Mutation review of a minibinder against a Rhodococcus ArsR/SmtB regulator

The target is a Rhodococcus transcription factor of the ArsR/SmtB metalloregulator family, possibly one domain of the full protein. Its site is mostly helical and combines a central stretch of the chain with the C-terminal end.

Target sequence: MAETFIRYLVDDLDGDPITDNAQRVEFSFRGIDYRIDLRQSNADTFESVMTPFIDAADAATNRQKNPRHARRSQCTHPPDPEAFSRCDIGLWRTRFEAMADPNRLRILHCLSTGPMRVTDLALATGMTVTAISHAVRKLRDRKIVSRTKNGRNMHYQLDDTSVRTLLHRQRAAATNDSLF

Starting binder, 73 residues: SLRRALARFRREFARFKRKNPEQFRRLKAILRASISLGNFMPALRRFFKTNRGIGRADYRRFRRALRRVLRAQ

The central stretch runs from Arg106 to Gly126, and the terminal one from Arg171 to Phe180. Residues numbered above 100 belong to the target; lower numbers belong to the binder unless stated otherwise. All structures and binding effects here are computed, and only experiments could confirm them. Each candidate is made from the best design so far, and its mutations are dropped unless it is superior.

1. With Arg26Val, Ile30Val, Leu31Pro and Phe47Met, predicted affinity decreases sharply. In the starting helix 2, Arg26 forms a salt bridge with Asp120, Ile30 rests on Asp120, Leu123 and Ala124, and Leu31 meets Phe180. The candidate cannot be placed reliably. Proline may disrupt the helix, although no mutation is tested alone.

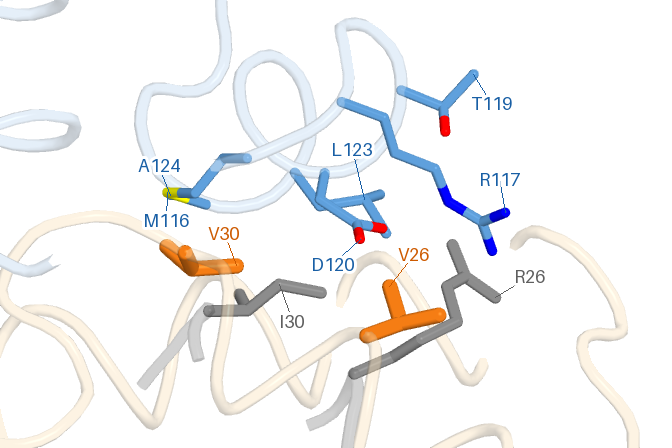
Arg26Val and Ile30Val laid onto the earlier pose near Asp120 and Leu123, with old side chains gray, new ones orange and target residues blue. Throughout, dashed lines are the polar contacts of just the one model drawn; some don't hold up in repeat predictions, and the text doesn't count them.

2. Arg26Phe with Leu31Gly is far inferior to the start by the score. No dependable binding mode emerges. Phenylalanine cannot form the Asp120 salt bridge, and glycine offers Phe180 no side chain, so both halves of the interface may suffer.

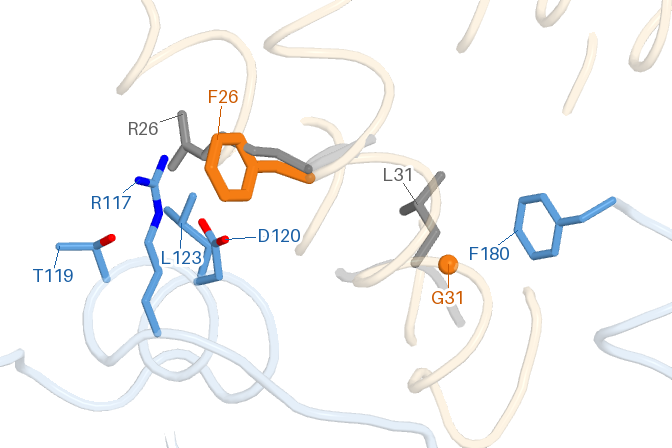
Arg26Phe and Leu31Gly on the earlier pose, beside Asp120 and Phe180.

3. Arg26Ser, Ile30Leu, Asn39Glu and Gly55Val are predicted to diminish binding. The binder shifts, Ser26 hydrogen-bonds to Arg117 and Asp120, and Glu39 pairs with Arg106, while Val55 makes no lasting contact. Losing the salt bridge at position 26 and the Asp120 contact at position 30 may outweigh these gains.

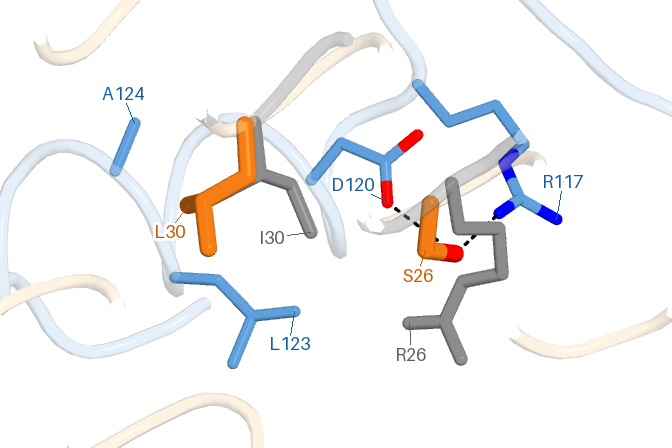
Ile30Leu and Arg26Ser near Arg117 and Asp120, with the old binder overlaid on the new pose.

4. Arg32His plus Ala33Ser greatly decreases predicted affinity. The original helix 2 residues lie against Thr113 and against Cys110 and Met116, respectively. The new placement is uncertain, but a serine hydroxyl may suit those two sulfur-bearing side chains less well than a methyl group does.

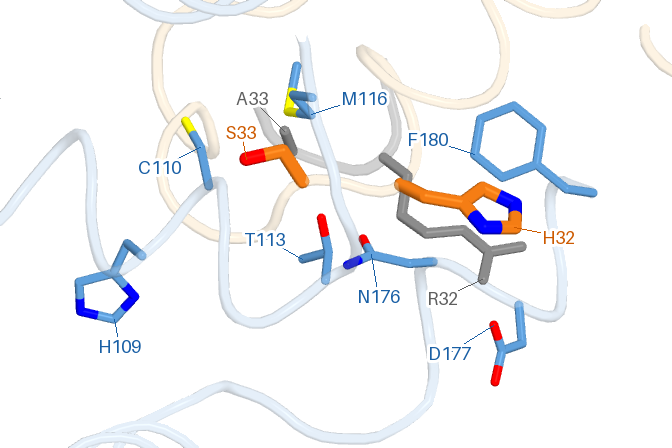
Arg32His and Ala33Ser on the earlier pose, near Cys110, Thr113 and Met116.

5. The candidate carrying Phe13Leu and Ala29Phe is much inferior by the score. Phe13 in helix 1 originally leans on Phe180, while Ala29 only grazes Met116. Lost aromatic packing or crowding at position 29 could be responsible, but there is no trustworthy pose to decide between them.

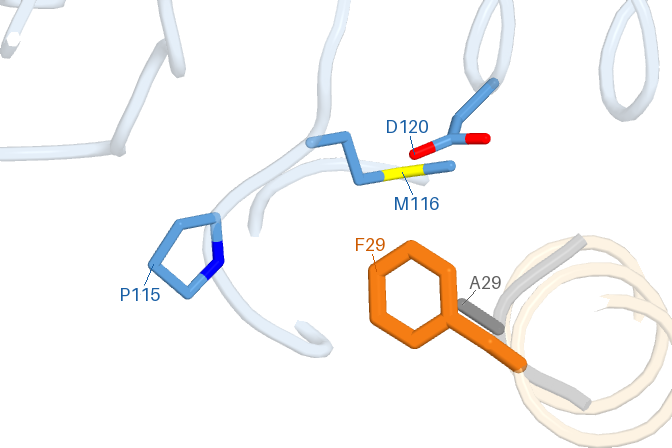
Ala29Phe beside Pro115, Met116 and Asp120.

6. Predicted affinity decreases with Ser34Val and Ile35Val, in the loop after helix 2. As the binder shifts, the Val34 backbone hydrogen-bonds to Arg171 and Asn176, position 35 moves from Asn176 to His109, and Leu37 leaves Arg106. These exchanges do not clearly explain the decline.

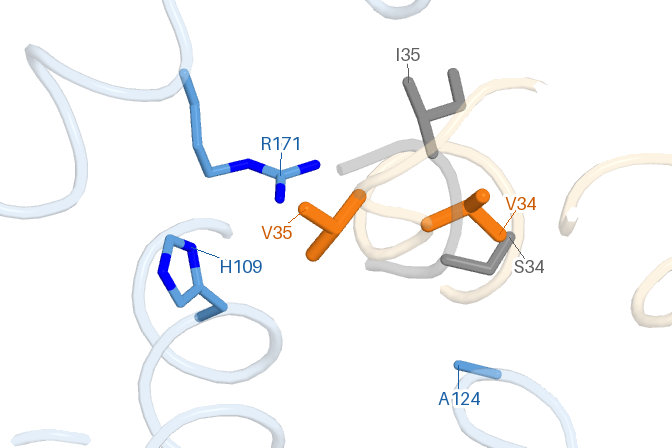
Ile35Val and Ser34Val near His109 and Arg171, with the old binder overlaid on the new pose.

7. Leu6Ala, Ile30Val, Asn39Glu and Phe40Met are predicted to boost binding, and all four carry forward. In a shifted pose, Val30 keeps Asp120, Leu123 and Ala124, while Met40 in helix 3 reaches Phe180 as well as Leu179. Arg10 gains packing with Leu179, and Arg32 gains Phe180 and a hydrogen bond from its backbone to Arg171. Ala6 and Glu39 make little contact, so fuller coverage of the hydrophobic terminus is a plausible cause.

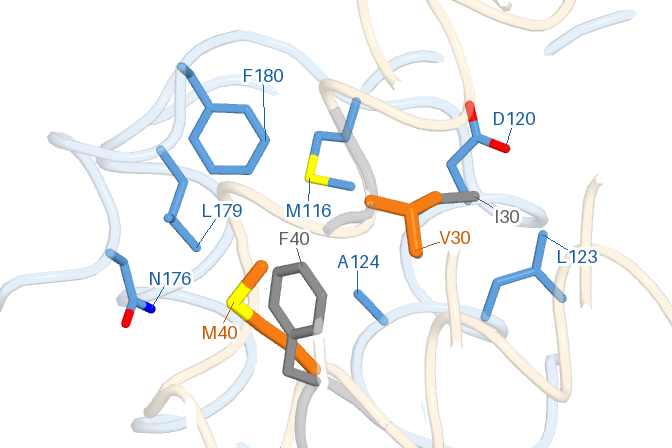
Ile30Val and Phe40Met with Asp120, Leu123, Leu179 and Phe180.

8. Phe13Tyr with Leu66Val is inferior to candidate 7 by the score. Tyr13 retains Phe180, but position 66 in helix 4 loses its faint touch on Leu179. Lys28 leaves Phe180 as Phe9 joins it, and Arg10 trades packing on Leu179 for a hydrogen bond to its backbone. The rearranged cluster may fit less snugly.

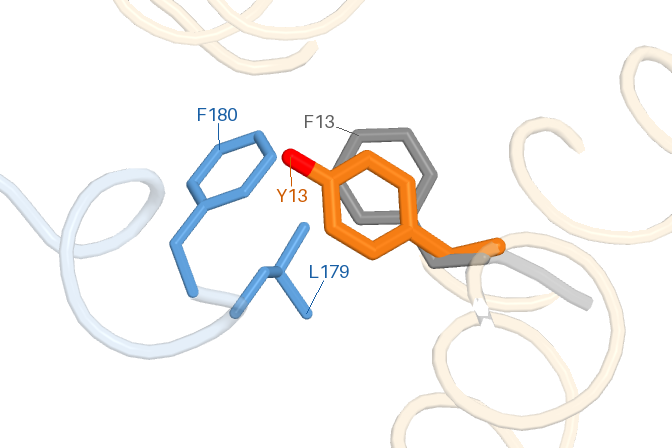
Phe13Tyr beside Leu179 and Phe180.

9. Predicted affinity increases with Thr50Ala and Phe62Leu, making this the best design so far. Position 50 in helix 3 only brushes Leu123 before and after, and position 62 in helix 4 has no stable target partner. The contacts do not explain the gain.

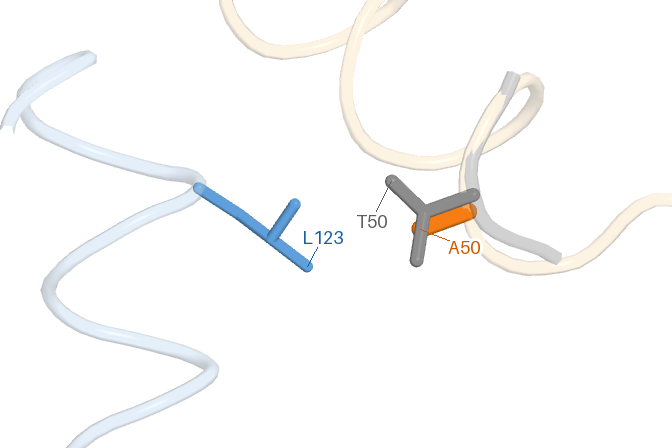
Thr50Ala near Leu123.

10. Arg32Met, Ala33Thr, Ile35Thr and Ser36Asn are predicted to diminish binding greatly. Met32 keeps Phe180 but lacks arginine's hydrogen bond to the Thr113 backbone. Thr33 still meets Cys110 and Met116, whereas Thr35 keeps Arg106 and loses His109. Added polarity at these packing positions may contribute.

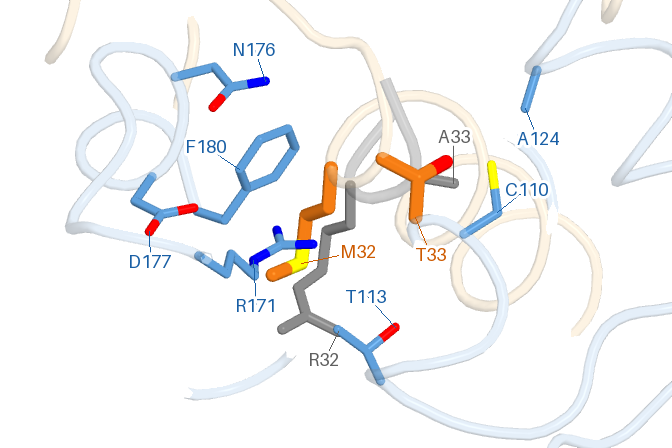
Ala33Thr and Arg32Met among Cys110, Thr113 and Phe180.

11. Combining Arg26Gln, Val30Leu, Met40Phe and Val69Ala gives a far inferior candidate by the score. The Asp120 salt bridge becomes a hydrogen bond, and Leu30 loses Asp120. Positions 40 and 69 leave the terminal patch for the vicinity of target Ile6 and target Phe5, suggesting that the shifted binder has lost an anchor.

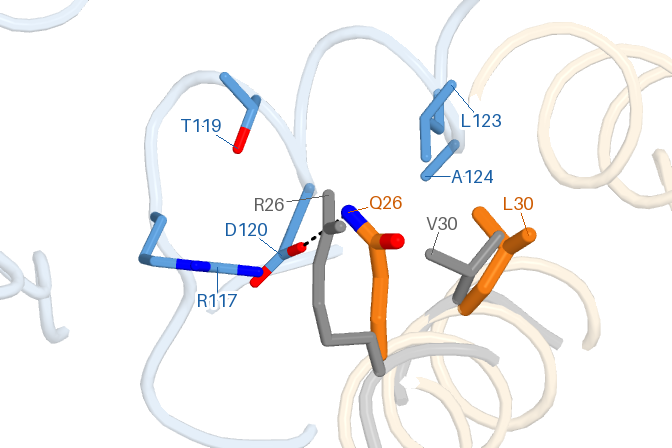
Val30Leu and Arg26Gln near Asp120 and Leu123, with the old binder overlaid on the new pose.

12. Arg10Met and Phe13Ile decrease predicted affinity. Arg10 previously hydrogen-bonds to the Ser178 backbone and lies against Leu179, while Phe13 covers Phe180. Both replacements instead meet target Leu9 in an altered pose, so the original pair probably helps hold helix 1 at the C-terminal end.

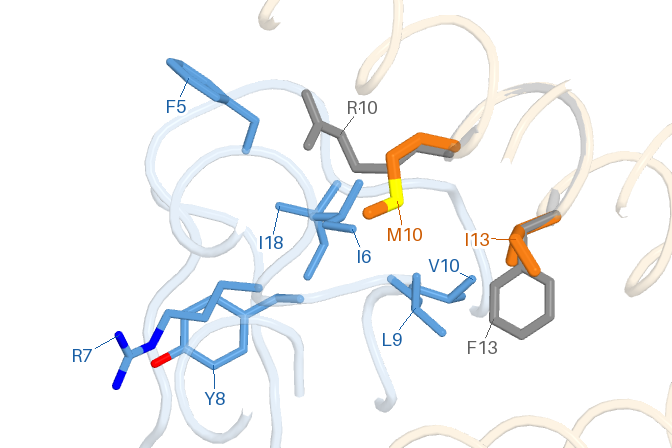
Arg10Met and Phe13Ile near target Leu9, with the old binder overlaid on the new pose.

13. Predicted affinity falls steeply with Arg10Glu, Arg32Gln, Leu37Pro and Arg46Asn. The three arginines originally hydrogen-bond to the target backbone at Ser178, Thr113, and Leu123 and Ala124, respectively, while Leu37 meets Asn176. No credible complex results; both losing those donors and putting proline into helix 3 could matter.

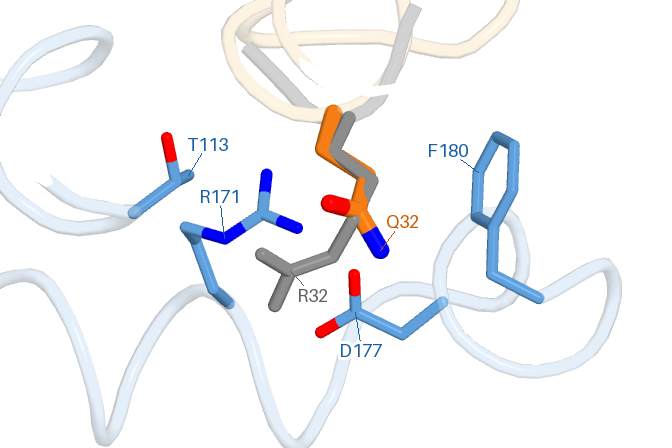
Arg32Gln on the earlier pose, near Thr113, Asp177 and Phe180.

14. Val30Leu with Met40Phe is far inferior to candidate 9 by the score. Phe40 retains methionine's partners, Asn176, Leu179 and Phe180, but Leu30 loses Asp120, and Arg32 loses its Thr113 bond. Leucine also misses Asp120 in candidates 3 and 11, suggesting that beta-branched valine or isoleucine fits better, though its effect is not isolated.

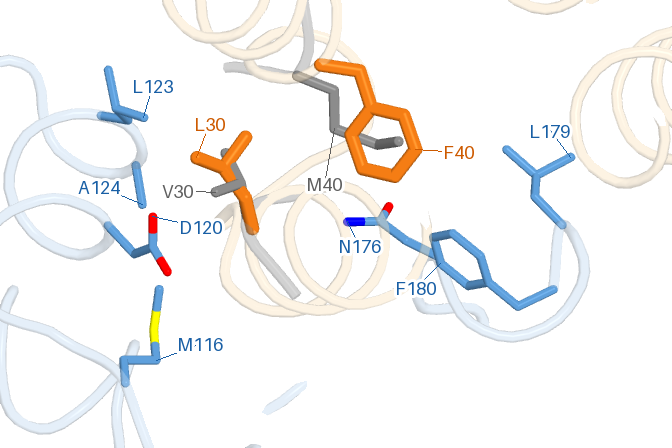
Val30Leu and Met40Phe with Asp120, Leu123, Leu179 and Phe180.

15. Ala29Ile and Ile35Leu are predicted to boost binding, and both are kept. Where alanine only skims Met116, Ile29 settles against Met116 and Asp120, plausibly filling spare room. Leu35 retains His109 and gives up Arg106. The bond from Arg32 to Thr113 disappears here too, so it seems dispensable.

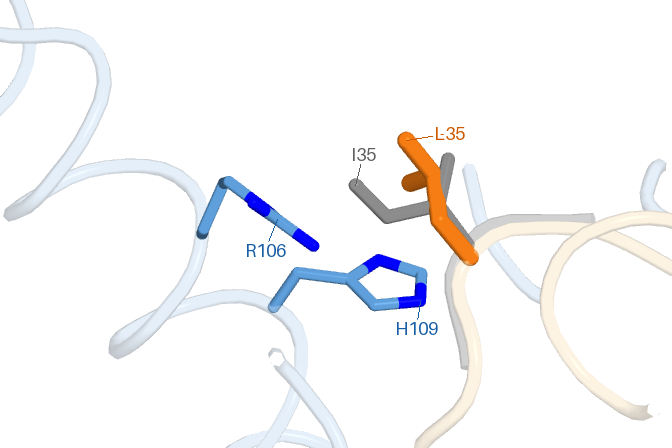
Ile35Leu beside Arg106 and His109.

16. With Ala33Leu and Leu35Lys, predicted affinity drops far below that of the best design so far. The binder has no reliable placement. Leucine may overfill the space alanine occupies against Cys110 and Met116, and lysine brings a charge to the packing contact with His109.

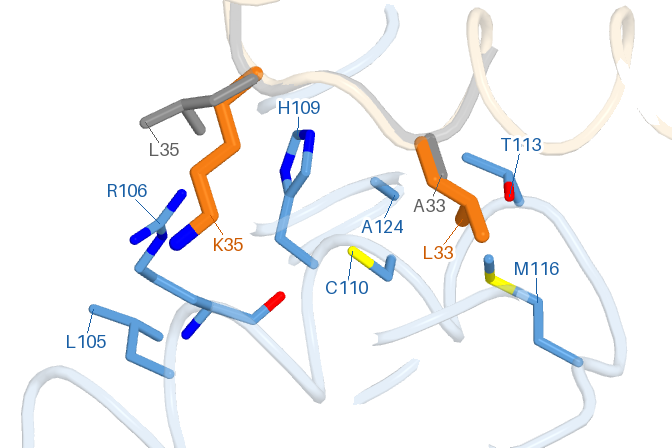
Ala33Leu and Leu35Lys on the earlier pose, near His109, Cys110 and Met116.

17. Arg26Phe plus Val69Lys is predicted to diminish binding severely. Phe26 lies against Asp120 and Leu123 without a salt bridge, and Lys69 puts a charged residue beside hydrophobic Leu179. The binder moves, and Val30 loses Asp120 and Leu123. New contacts elsewhere apparently do not compensate.

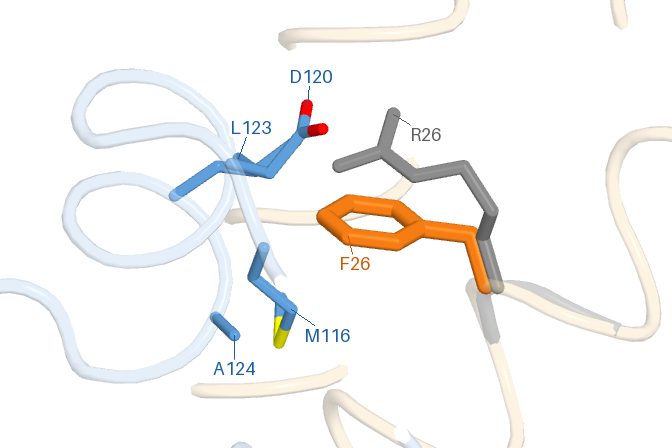
Arg26Phe near Asp120 and Leu123, with the old binder overlaid on the new pose.

18. Phe9Tyr, Arg26Glu, Lys28Phe and Arg32Gln together are far inferior by the score. Beforehand, Phe9 meets Leu179, Lys28 meets Phe180, and Arg26 and Arg32 pair with Asp120 and Asp177. No convincing pose is found, plausibly because both salt bridges are removed and Glu26 would repel Asp120.

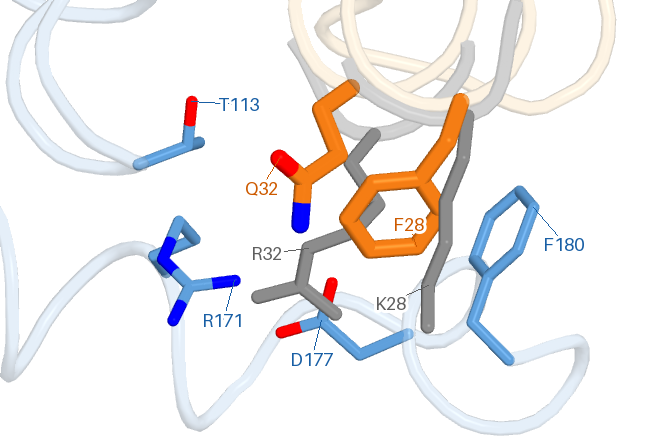
Arg32Gln and Lys28Phe on the earlier pose, near Asp177 and Phe180.

Candidate 15 is the best overall, far superior to the start by the score and with a confidently predicted interface. It carries Leu6Ala, Ala29Ile, Ile30Val, Ile35Leu, Asn39Glu, Phe40Met, Thr50Ala and Phe62Leu.

Final sequence: SLRRAAARFRREFARFKRKNPEQFRRLKIVLRASLSLGEMMPALRRFFKANRGIGRADYRRLRRALRRVLRAQ

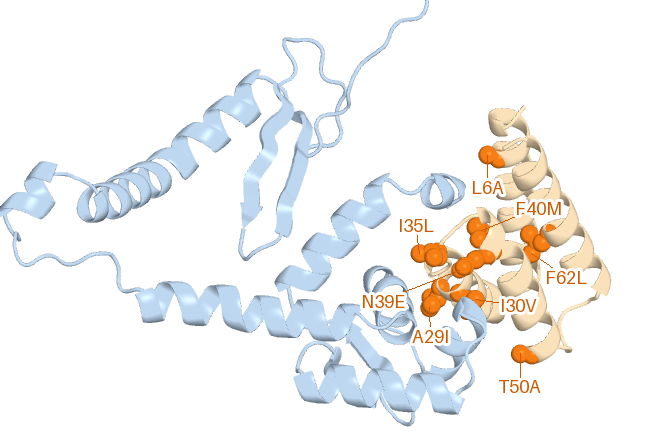
The final complex, with the target pale blue, the binder pale orange and side chains that differ from the start as orange spheres.

The predictions favor a binder that holds both parts of the site. At the terminus, Leu179 and Phe180 are surrounded by hydrophobic Phe9, Phe13, Leu31, Leu37, Met40 and Val69, along with the long side chains of Arg10, Lys28 and Arg32. On the central stretch, aliphatic residues of closely matched size are favored: Ile29 against Met116, Val30 against Asp120, Leu123 and Ala124, small Ala33 against Cys110 and Met116, and Leu35 against His109.

Around this packing, the favored design pairs Arg26 with Asp120, Arg32 with Asp177 and Glu39 with Arg106, while Arg10 and Arg46 hydrogen-bond to the target backbone. Every candidate replacing Arg10, Phe13, Arg26, Arg32 or Ala33 is inferior by the score. The predictions also discourage Leu30 combined with Phe40, polar residues at position 35, and proline or glycine in the contacting helices. Because every candidate carries several mutations, these preferences for individual positions remain inferences.